Reading a minibinder's interface with GemA, mutation by mutation

The target is the bacterial regulatory protein GemA.

Target sequence: MSGHGAQTKKQAILNIAAGLGLAKITPAEVEQIRRQLVVKLGASGKTSPDYIAEVLAGAGLRVVISTHADTHDKYEDEFRDLLHFATLEEAEICLMRLDELWRKFRSEGQREAAERVLEVARLGRRRAEMIARNPRVEAHKRDQKQEILEWFRIWLETPDAFFDWLDLRKQSPEYQRRFGGDLSPAAE

Starting binder sequence: MKVKLTKEEVEYVKELDKLALDYLKSYGKNLDTPKERIDFLLEYLDEEEKEAFSDISDEYIEYQK

The two are predicted to dock like this:
């Protein structure tokens, strides 16, 4: 109610930040606040990330922009633990967890968090690709990462079909020949 | 028994630095040197993967000197 233009925007920033419940704010969360400001205030909500950071700092909320990660934000810790694919089994579990989290955020209407899951998956795809291309890694491990890279690509393109596709992929003779040393066909 | 970086290894490190830049952009951070950028990326890897990236990148940095 009471507030001139700058005070109304300042209060909206603080309200959005409080609703996020974060002890520390990252630049990604500053961008999230910036986008929510436009949703709430329209054109009057257009605001620079620097102004948002200044408002938050004045309220005692430190924006973490350092690359020396002596602090972790809520999303950084959670998403760091998602990408484990040292083996094919771990990669499948990893994609199951990404899929569950992505669908959970979508069902809860948390669109930016759901997009964050996809961003993490894209980084995982790139990471698997870089390992598969590393000339210092032995060929068998590079083959595994090439397979994992394709799993990420397919999940990102067609998530609803991916796990059905994977079940068929793992039963194929080619997959069994390349990766199936310890794996027996369940059906025969 | 790797002696020197090949042309392919040099191009690989350049692509690895691009991946590190994508991680930085994703997390809204700025780092100015390739060493800092790659060190940030390493924090997100499985332990067995860290050496695969760091060995070749450290050799590249030394090779450039």
């Amino acid at each position: 109610m009471s507030g001139h233009g700058a005070q109304t925007k300042k209060q909206a920033i603080l309200n959005i930040a409080a609703g996020l419940g974060l002890a520390k704010i990252t630049p990604a969360e500053v961008e999230q606040i910036r986008r929510q400001l436009v949703v709430k205030l329209g054109a009057s909500g257009k605001t620079s990330p620097d102004y948002i950071a200044e408002v938050l700092a004045g309220a005692g909320l430190r924006v973490v922009i350092s690359t020396h990660a002596d602090t972790h934000d809520k999303y950084e810790d959670e998403f760091r633990d998602l990408l484990h694919f040292a083996t094919l089994e771990e990669a499948e579990i990893c994609l199951m967890r990404l899929d569950e989290l992505w669908r959970k955020f979508r069902s809860e209407g948390q669109r930016e968090a759901a997009e964050r899951v996809l961003e993490v998956a894209r980084l995982g795809r790139r990471r698997a690709e870089m390992i598969a291309r590393n000339p210092r890694v032995e060929a068998h491990k590079r083959d595994q990462k090439q397979e994992i890279l394709e799993w990420f690509r397919i999940w990102l393109e067609t998530p609803d079909a991916f796990f059905d596709w994977l079940d068929l992929r793992k039963q194929s003779p080619e997959y069994q020949r390349r990766f199936g040393g310890d794996l027996s066909p369940a059906a025969e | 028994m790797k002696v020197k970086l090949t042309k392919e290894e040099v191009e690989y490190v350049k692509e690895l630095d691009k991946l590190a830049l994508d991680y930085l952009k994703s997390y809204g951070k700025n780092l100015d040197t390739p060493k800092e950028r790659i060190d940030f990326l390493l924090e997100y890897l499985d332990e067995e993967e860290k050496e695969a990236f760091s060995d070749i990148s450290d050799e590249y940095i030394e090779y450039q000197k």

Every structure and effect described here comes from computational prediction, not from measurement.

Q: What does the binder mutation Y23M do to affinity for the target?

A: It leaves predicted affinity about unchanged, and Y23 stays. In the binder's first helix, methionine rests against target L123 just as tyrosine does, which suggests that either can supply this nonpolar contact. The binder shifts, its D46 losing hydrogen bonds to target H84 and F85 while its E48 gains a salt bridge to target K141.

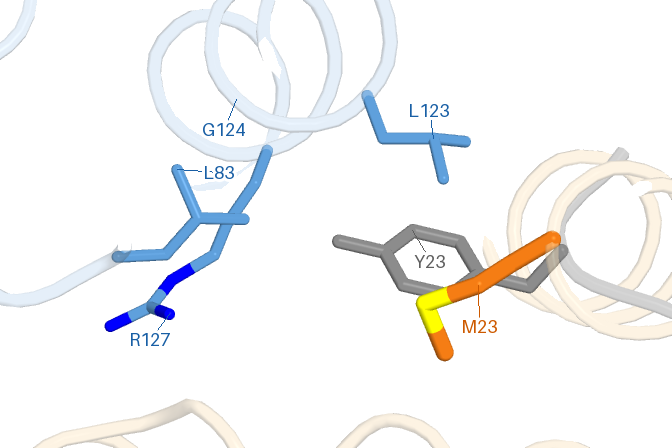
Y23M near target L83, L123 and R127, with the old side chain gray, the new one orange and target residues blue. The close-ups each come from a single predicted structure, whose polar contacts are dashed; a bond that most other predictions lack is treated as absent in the text.

Q: Should I worry that D22Q might wreck binding?

A: No, it is predicted to leave binding alone, though it is not kept. The neutral glutamine gives up a salt bridge from the first helix to target R126. Binder E15 pairs with that arginine instead, which may compensate.

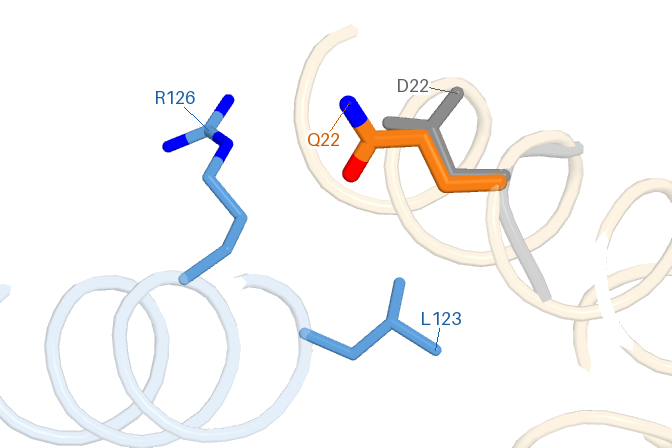
D22Q beside target L123 and R126.

Q: Can I order D22Y without worrying about losing binding?

A: No, binding is expected to drop. Tyrosine cannot form the salt bridge to target R126, and the binder can no longer be placed reliably. Since glutamine is tolerated here, the bulky ring is a likelier cause than the missing charge.

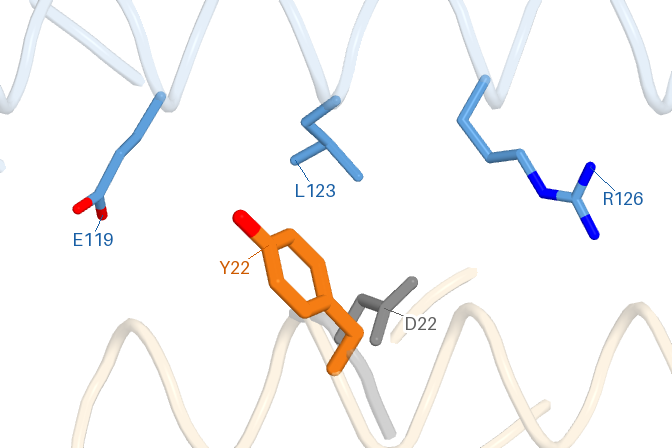
D22Y with target E119, L123 and R126.

Q: Where does S26F land relative to the best design so far?

A: Far above it in predicted binding, and S26F is carried forward. Serine, near the end of the first helix, hydrogen-bonds to target R116 and E119. Phenylalanine holds R116 through a backbone hydrogen bond and nestles among target F79, R116, E119, V120 and L123. Covering this partly hydrophobic patch probably outweighs the loss of a salt bridge between binder E43 and target R80.

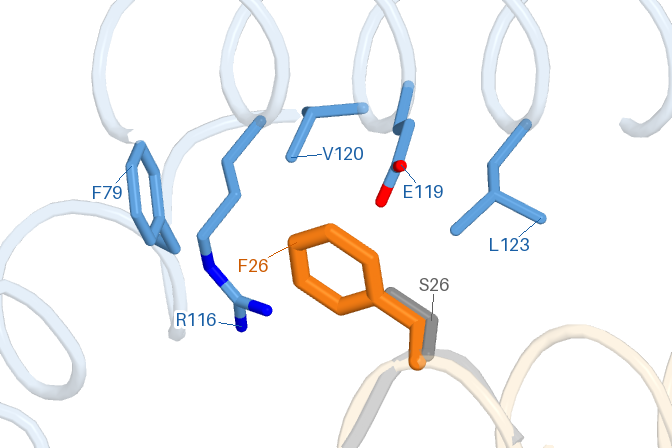
S26F among target F79, R116, E119, V120 and L123.

Q: What does L19F/E47I do to affinity?

A: It lowers predicted affinity. In the first helix, F19 keeps leucine's contacts with target R126 and R127 and also reaches M130, but binder E15 and D22 lose packing, perhaps through crowding. Position 47, in the third helix, has no lasting contact either way, though its neighbor E48 loses a salt bridge to target K141. Either mutation could be responsible.

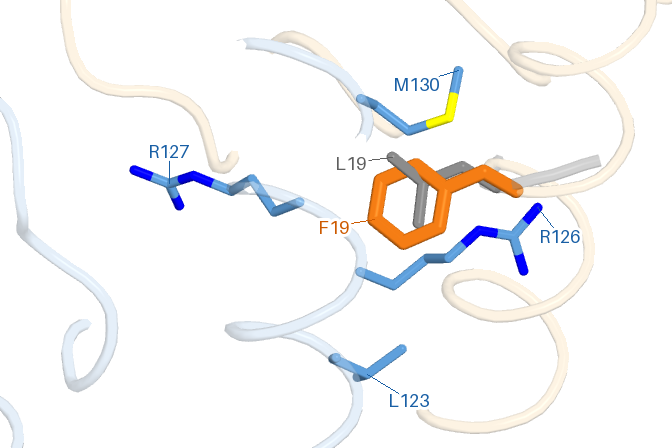
L19F with target L123, R126, R127 and M130.

Q: I'm worried I56E might wreck binding. Should I be?

A: Yes, binding is predicted to worsen sharply. Isoleucine in the third helix only grazes target N134 and R136, whereas glutamate hydrogen-bonds to the first and forms a salt bridge with the second. However, the binder shifts, its Y12 loses a hydrogen bond to N134, and its D22 and Y44 lose packing. Attractive local bonds apparently can come at a cost elsewhere.

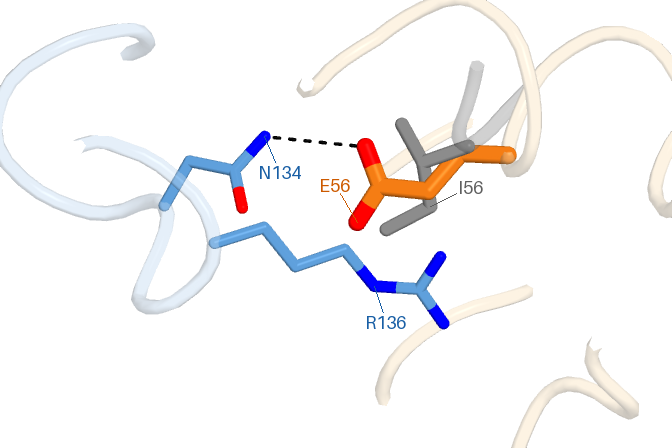
I56E beside target N134 and R136.

Q: Can I order E15A without fear of losing binding?

A: Yes, predicted binding holds steady, but with no gain E15 stays. Alanine in the first helix still touches target M130, so this contact seems to need neither glutamate's length nor its charge.

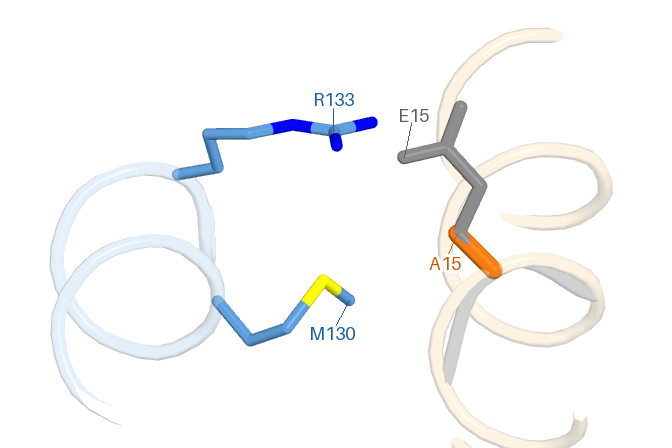
E15A near target M130 and R133.

Q: Where does F26Q land against the best design so far?

A: Below it, by prediction. Glutamine retains the backbone hydrogen bond to target R116 and contact with R116 and L123, but loses F79, E119 and V120. This supports the idea that the patch rewards a broad hydrophobic side chain.

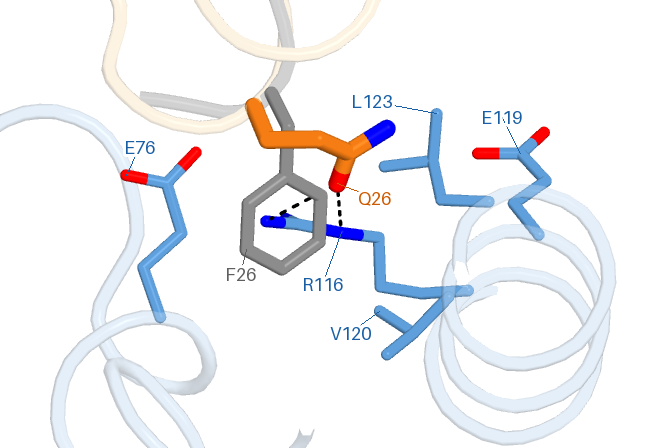
F26Q with target R116, E119, V120 and L123.

Q: What happens to affinity with Y23H?

A: Predicted affinity falls steeply. Histidine still meets target L123, but the binder moves, and its Y27 and D46 lose hydrogen bonds to the target backbone. Methionine is tolerated here in the starting design, also with a shift, so histidine's smaller, more polar ring may simply suit this spot less well.

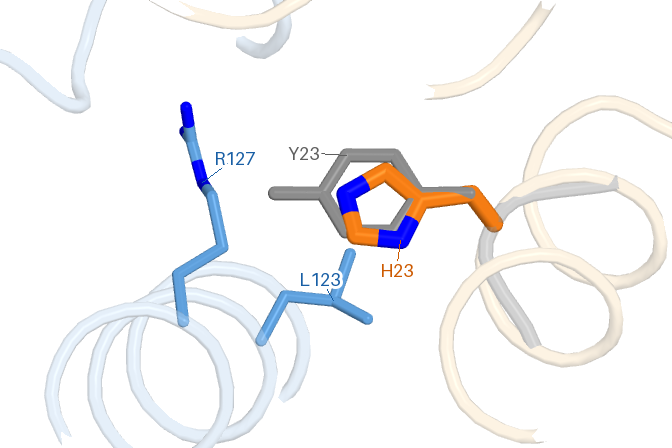
Y23H beside target L123 and R127.

Q: Should I worry about what Y12H/L19E does to binding?

A: Yes, binding is predicted to be much worse, and no dependable arrangement of the complex emerges. Both positions lie in the first helix. Beforehand, Y12 lies against target M130, R133 and N134, hydrogen-bonding to N134 and the M130 backbone, while L19 leans on target R126 and R127. This design cannot separate the effects of the two mutations.

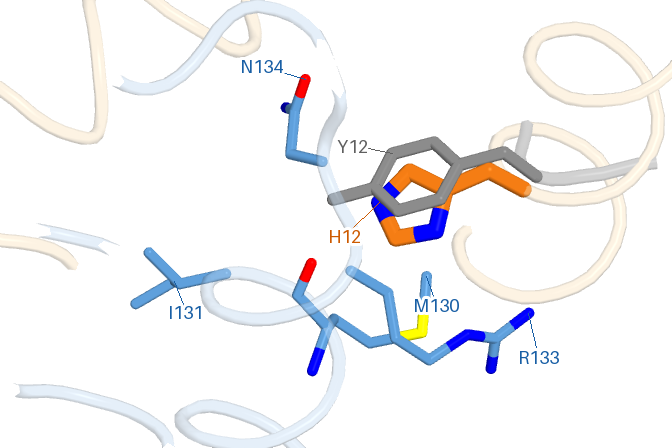
Y12H laid onto the earlier design's pose, near target M130, R133 and N134.

Q: Can I order L31K/L45A without worrying about losing binding?

A: Yes, binding is expected to improve, and both mutations join S26F. Both sit in loops. Position 31 makes no stable target contact before or after, while shortening L45 removes most of its contact with target R127. Binder F53 now reaches R127, and binder D46 settles against target H84. Alanine may make room for this, but the lysine could matter too.

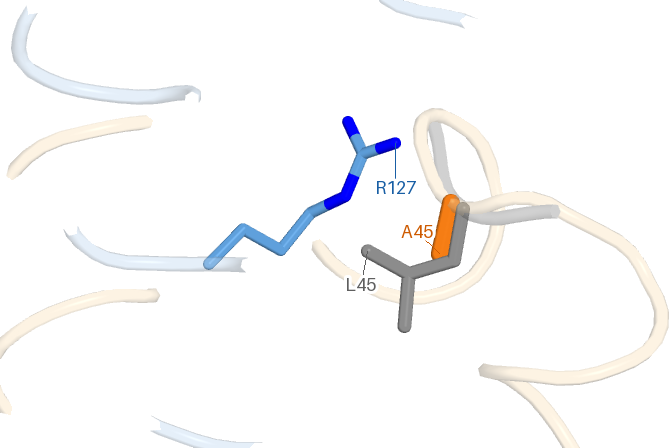
L45A next to target R127.

Q: Where does E9K/A52G land relative to the best design so far?

A: Below it in modelled binding. In the first helix, E9K replaces a salt bridge to target R136 with a positive charge close to that arginine. In the third, A52G loses a backbone hydrogen bond to target N134, and binder Y12 loses its bond to N134 as well. Charge repulsion and a helix loosened by glycine are both plausible causes.

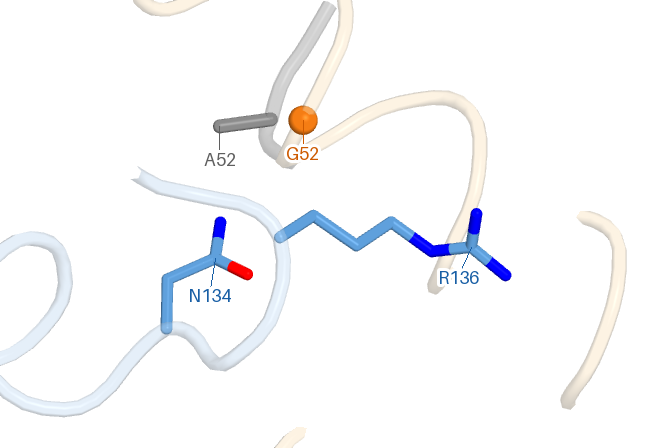
A52G near target N134 and R136.

Q: What does A45L/I56W do to affinity?

A: It lowers computed affinity. The restored leucine touches target R127 again, while binder F53 loses that contact. Tryptophan keeps isoleucine's contact with target R136, adds P135 and hydrogen-bonds to N134, while binder Y12 loses its own bond to N134. Each larger side chain may be competing with another binder residue, though neither is tested alone.

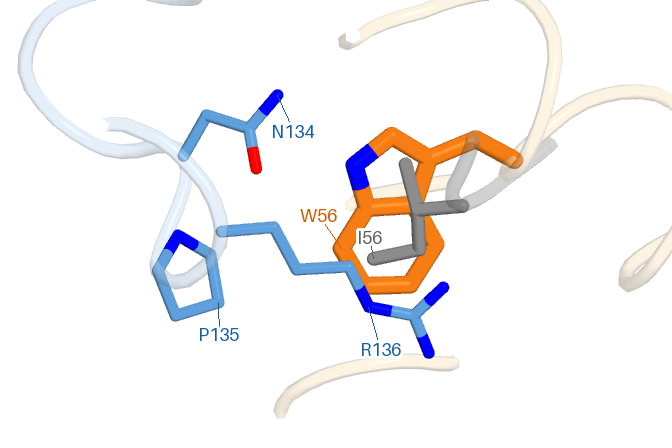
I56W with target N134, P135 and R136.

Q: I'm worried L19E alone might wreck binding. Should I be?

A: Yes, a large loss is predicted. An acid might seem a natural partner for target R126 and R127, yet glutamate forms a salt bridge with neither and loses leucine's contact with R127. Arginine also has a hydrocarbon stem, and this position probably needs to offer it a nonpolar surface.

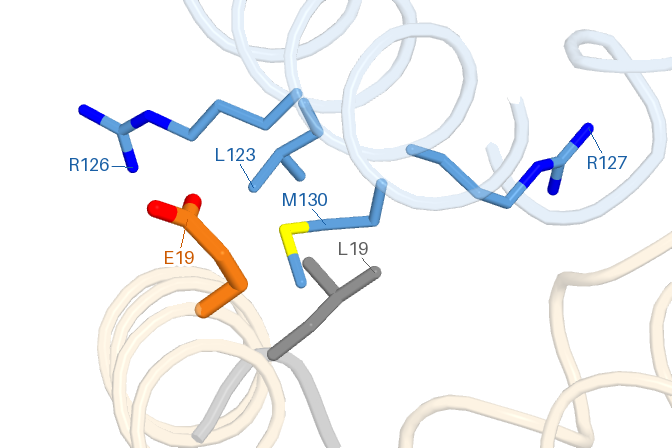
L19E among target L123, R126, R127 and M130.

Q: Can I order L41W without risking binding?

A: No, binding is expected to drop a long way. Leucine in the second helix has no persistent target contact. Tryptophan reaches target R127, and binder G28, N30 and D32 gain contacts, while binder D22 loses its packing against target R126. These changes do not readily explain so large a drop; the big ring may disturb the binder's own fold.

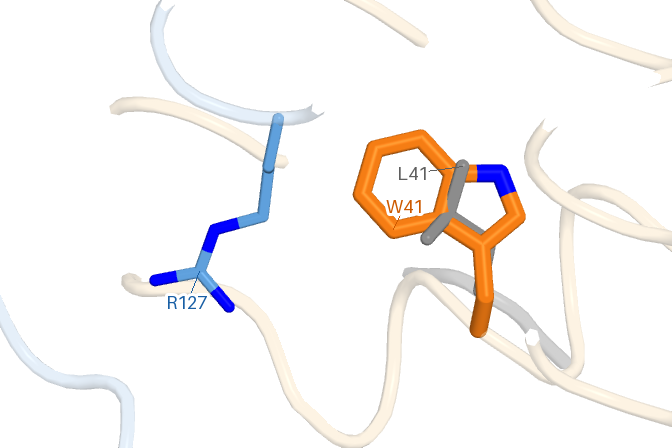
L41W beside target R127.

Q: Where does E59D land against the best design so far?

A: Above it in predicted binding, and E59D is carried forward. Both acids form a salt bridge from the third helix to target R136. With aspartate, binder Y12 and I56 also touch target P135, and binder D55 gains a backbone hydrogen bond to R136. The shorter side chain may let the binder sit closer to this target loop.

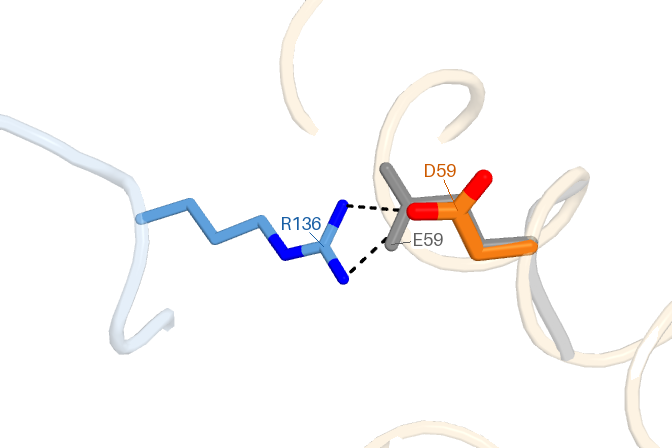
E59D beside target R136.

Q: What does T33M/E49H do to affinity?

A: It greatly lowers predicted affinity and leaves the binder's placement uncertain. T33, in a loop, only brushes target A53, E54 and A57. E49, in the third helix, forms salt bridges with target R127 and K145 and rests on I131. Losing that acid is a tempting explanation, but a role for the methionine cannot be excluded.

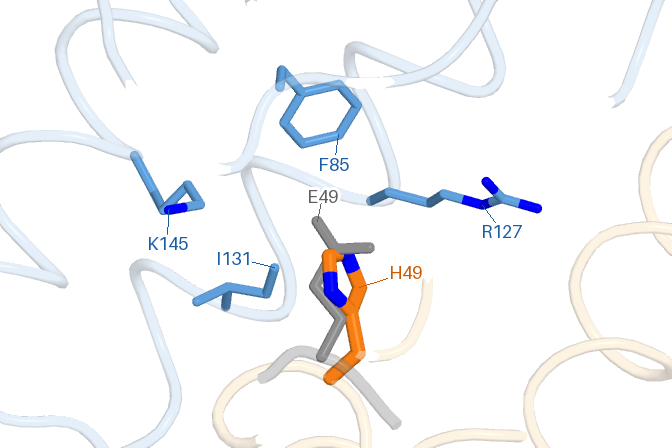
E49H with target F85, R127, I131 and K145.

Q: Should I worry that Y12H/D46F might wreck binding?

A: Yes, modelled binding is far weaker, and the binder shifts. H12 keeps the hydrogen bond to the backbone of target M130 but loses the one to N134. In the binder loop, F46 lies against target H84, F85 and A86, yet gives up aspartate's hydrogen bonds to them and its salt bridge to target R127. The lost polar bonds probably matter, although the share of each mutation is unknown.

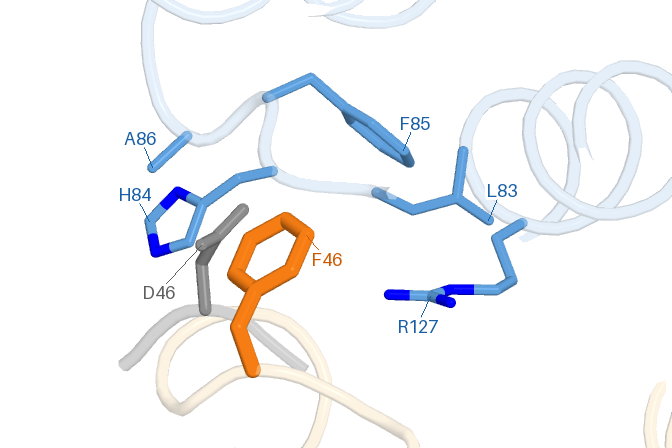
D46F near target H84, F85, A86 and R127.

The best design overall is S26F/L31K/L45A/E59D, which is predicted to bind far better than the start.

Final binder sequence: MKVKLTKEEVEYVKELDKLALDYLKFYGKNKDTPKERIDFLLEYADEEEKEAFSDISDDYIEYQK

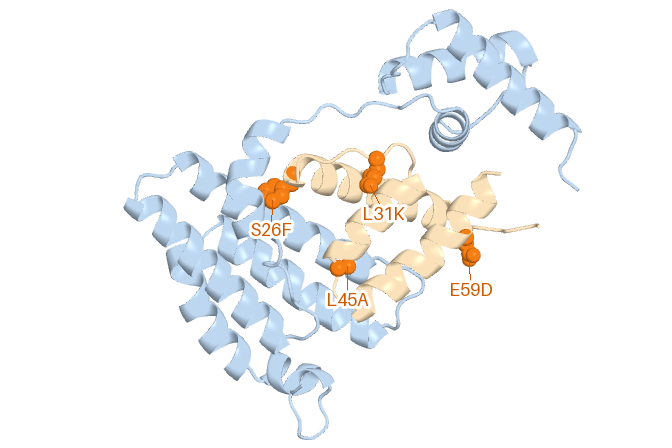
The whole final complex, with the target pale blue, the binder pale orange and the side chains that differ from the start as orange spheres.

Against GemA, the predictions most clearly favor a large hydrophobic side chain at binder position 26, where phenylalanine covers target F79, V120 and L123. Along the same helix they favor leucine at 19 against target R126 and R127, and tyrosine or perhaps methionine at 23. Positions 15 and 22 can each give up their charge.

They also favor acids facing the target's basic residues, with aspartate preferred to glutamate at binder position 59 beside target R136. The best design retains E9 near that same arginine, D46 and E49 around target R127, and Y12 bonded to target M130 and N134. Evidence for those residues comes only from paired mutations, as does the benefit of binder K31 with a small side chain at 45.

The predictions argue against glutamate at binder positions 19 and 56, histidine at 23, polar side chains at 26, and bulky rings at 22 and 41. They also suggest judging any new contact by what happens to the rest of the interface, since an added bond can accompany a worse design.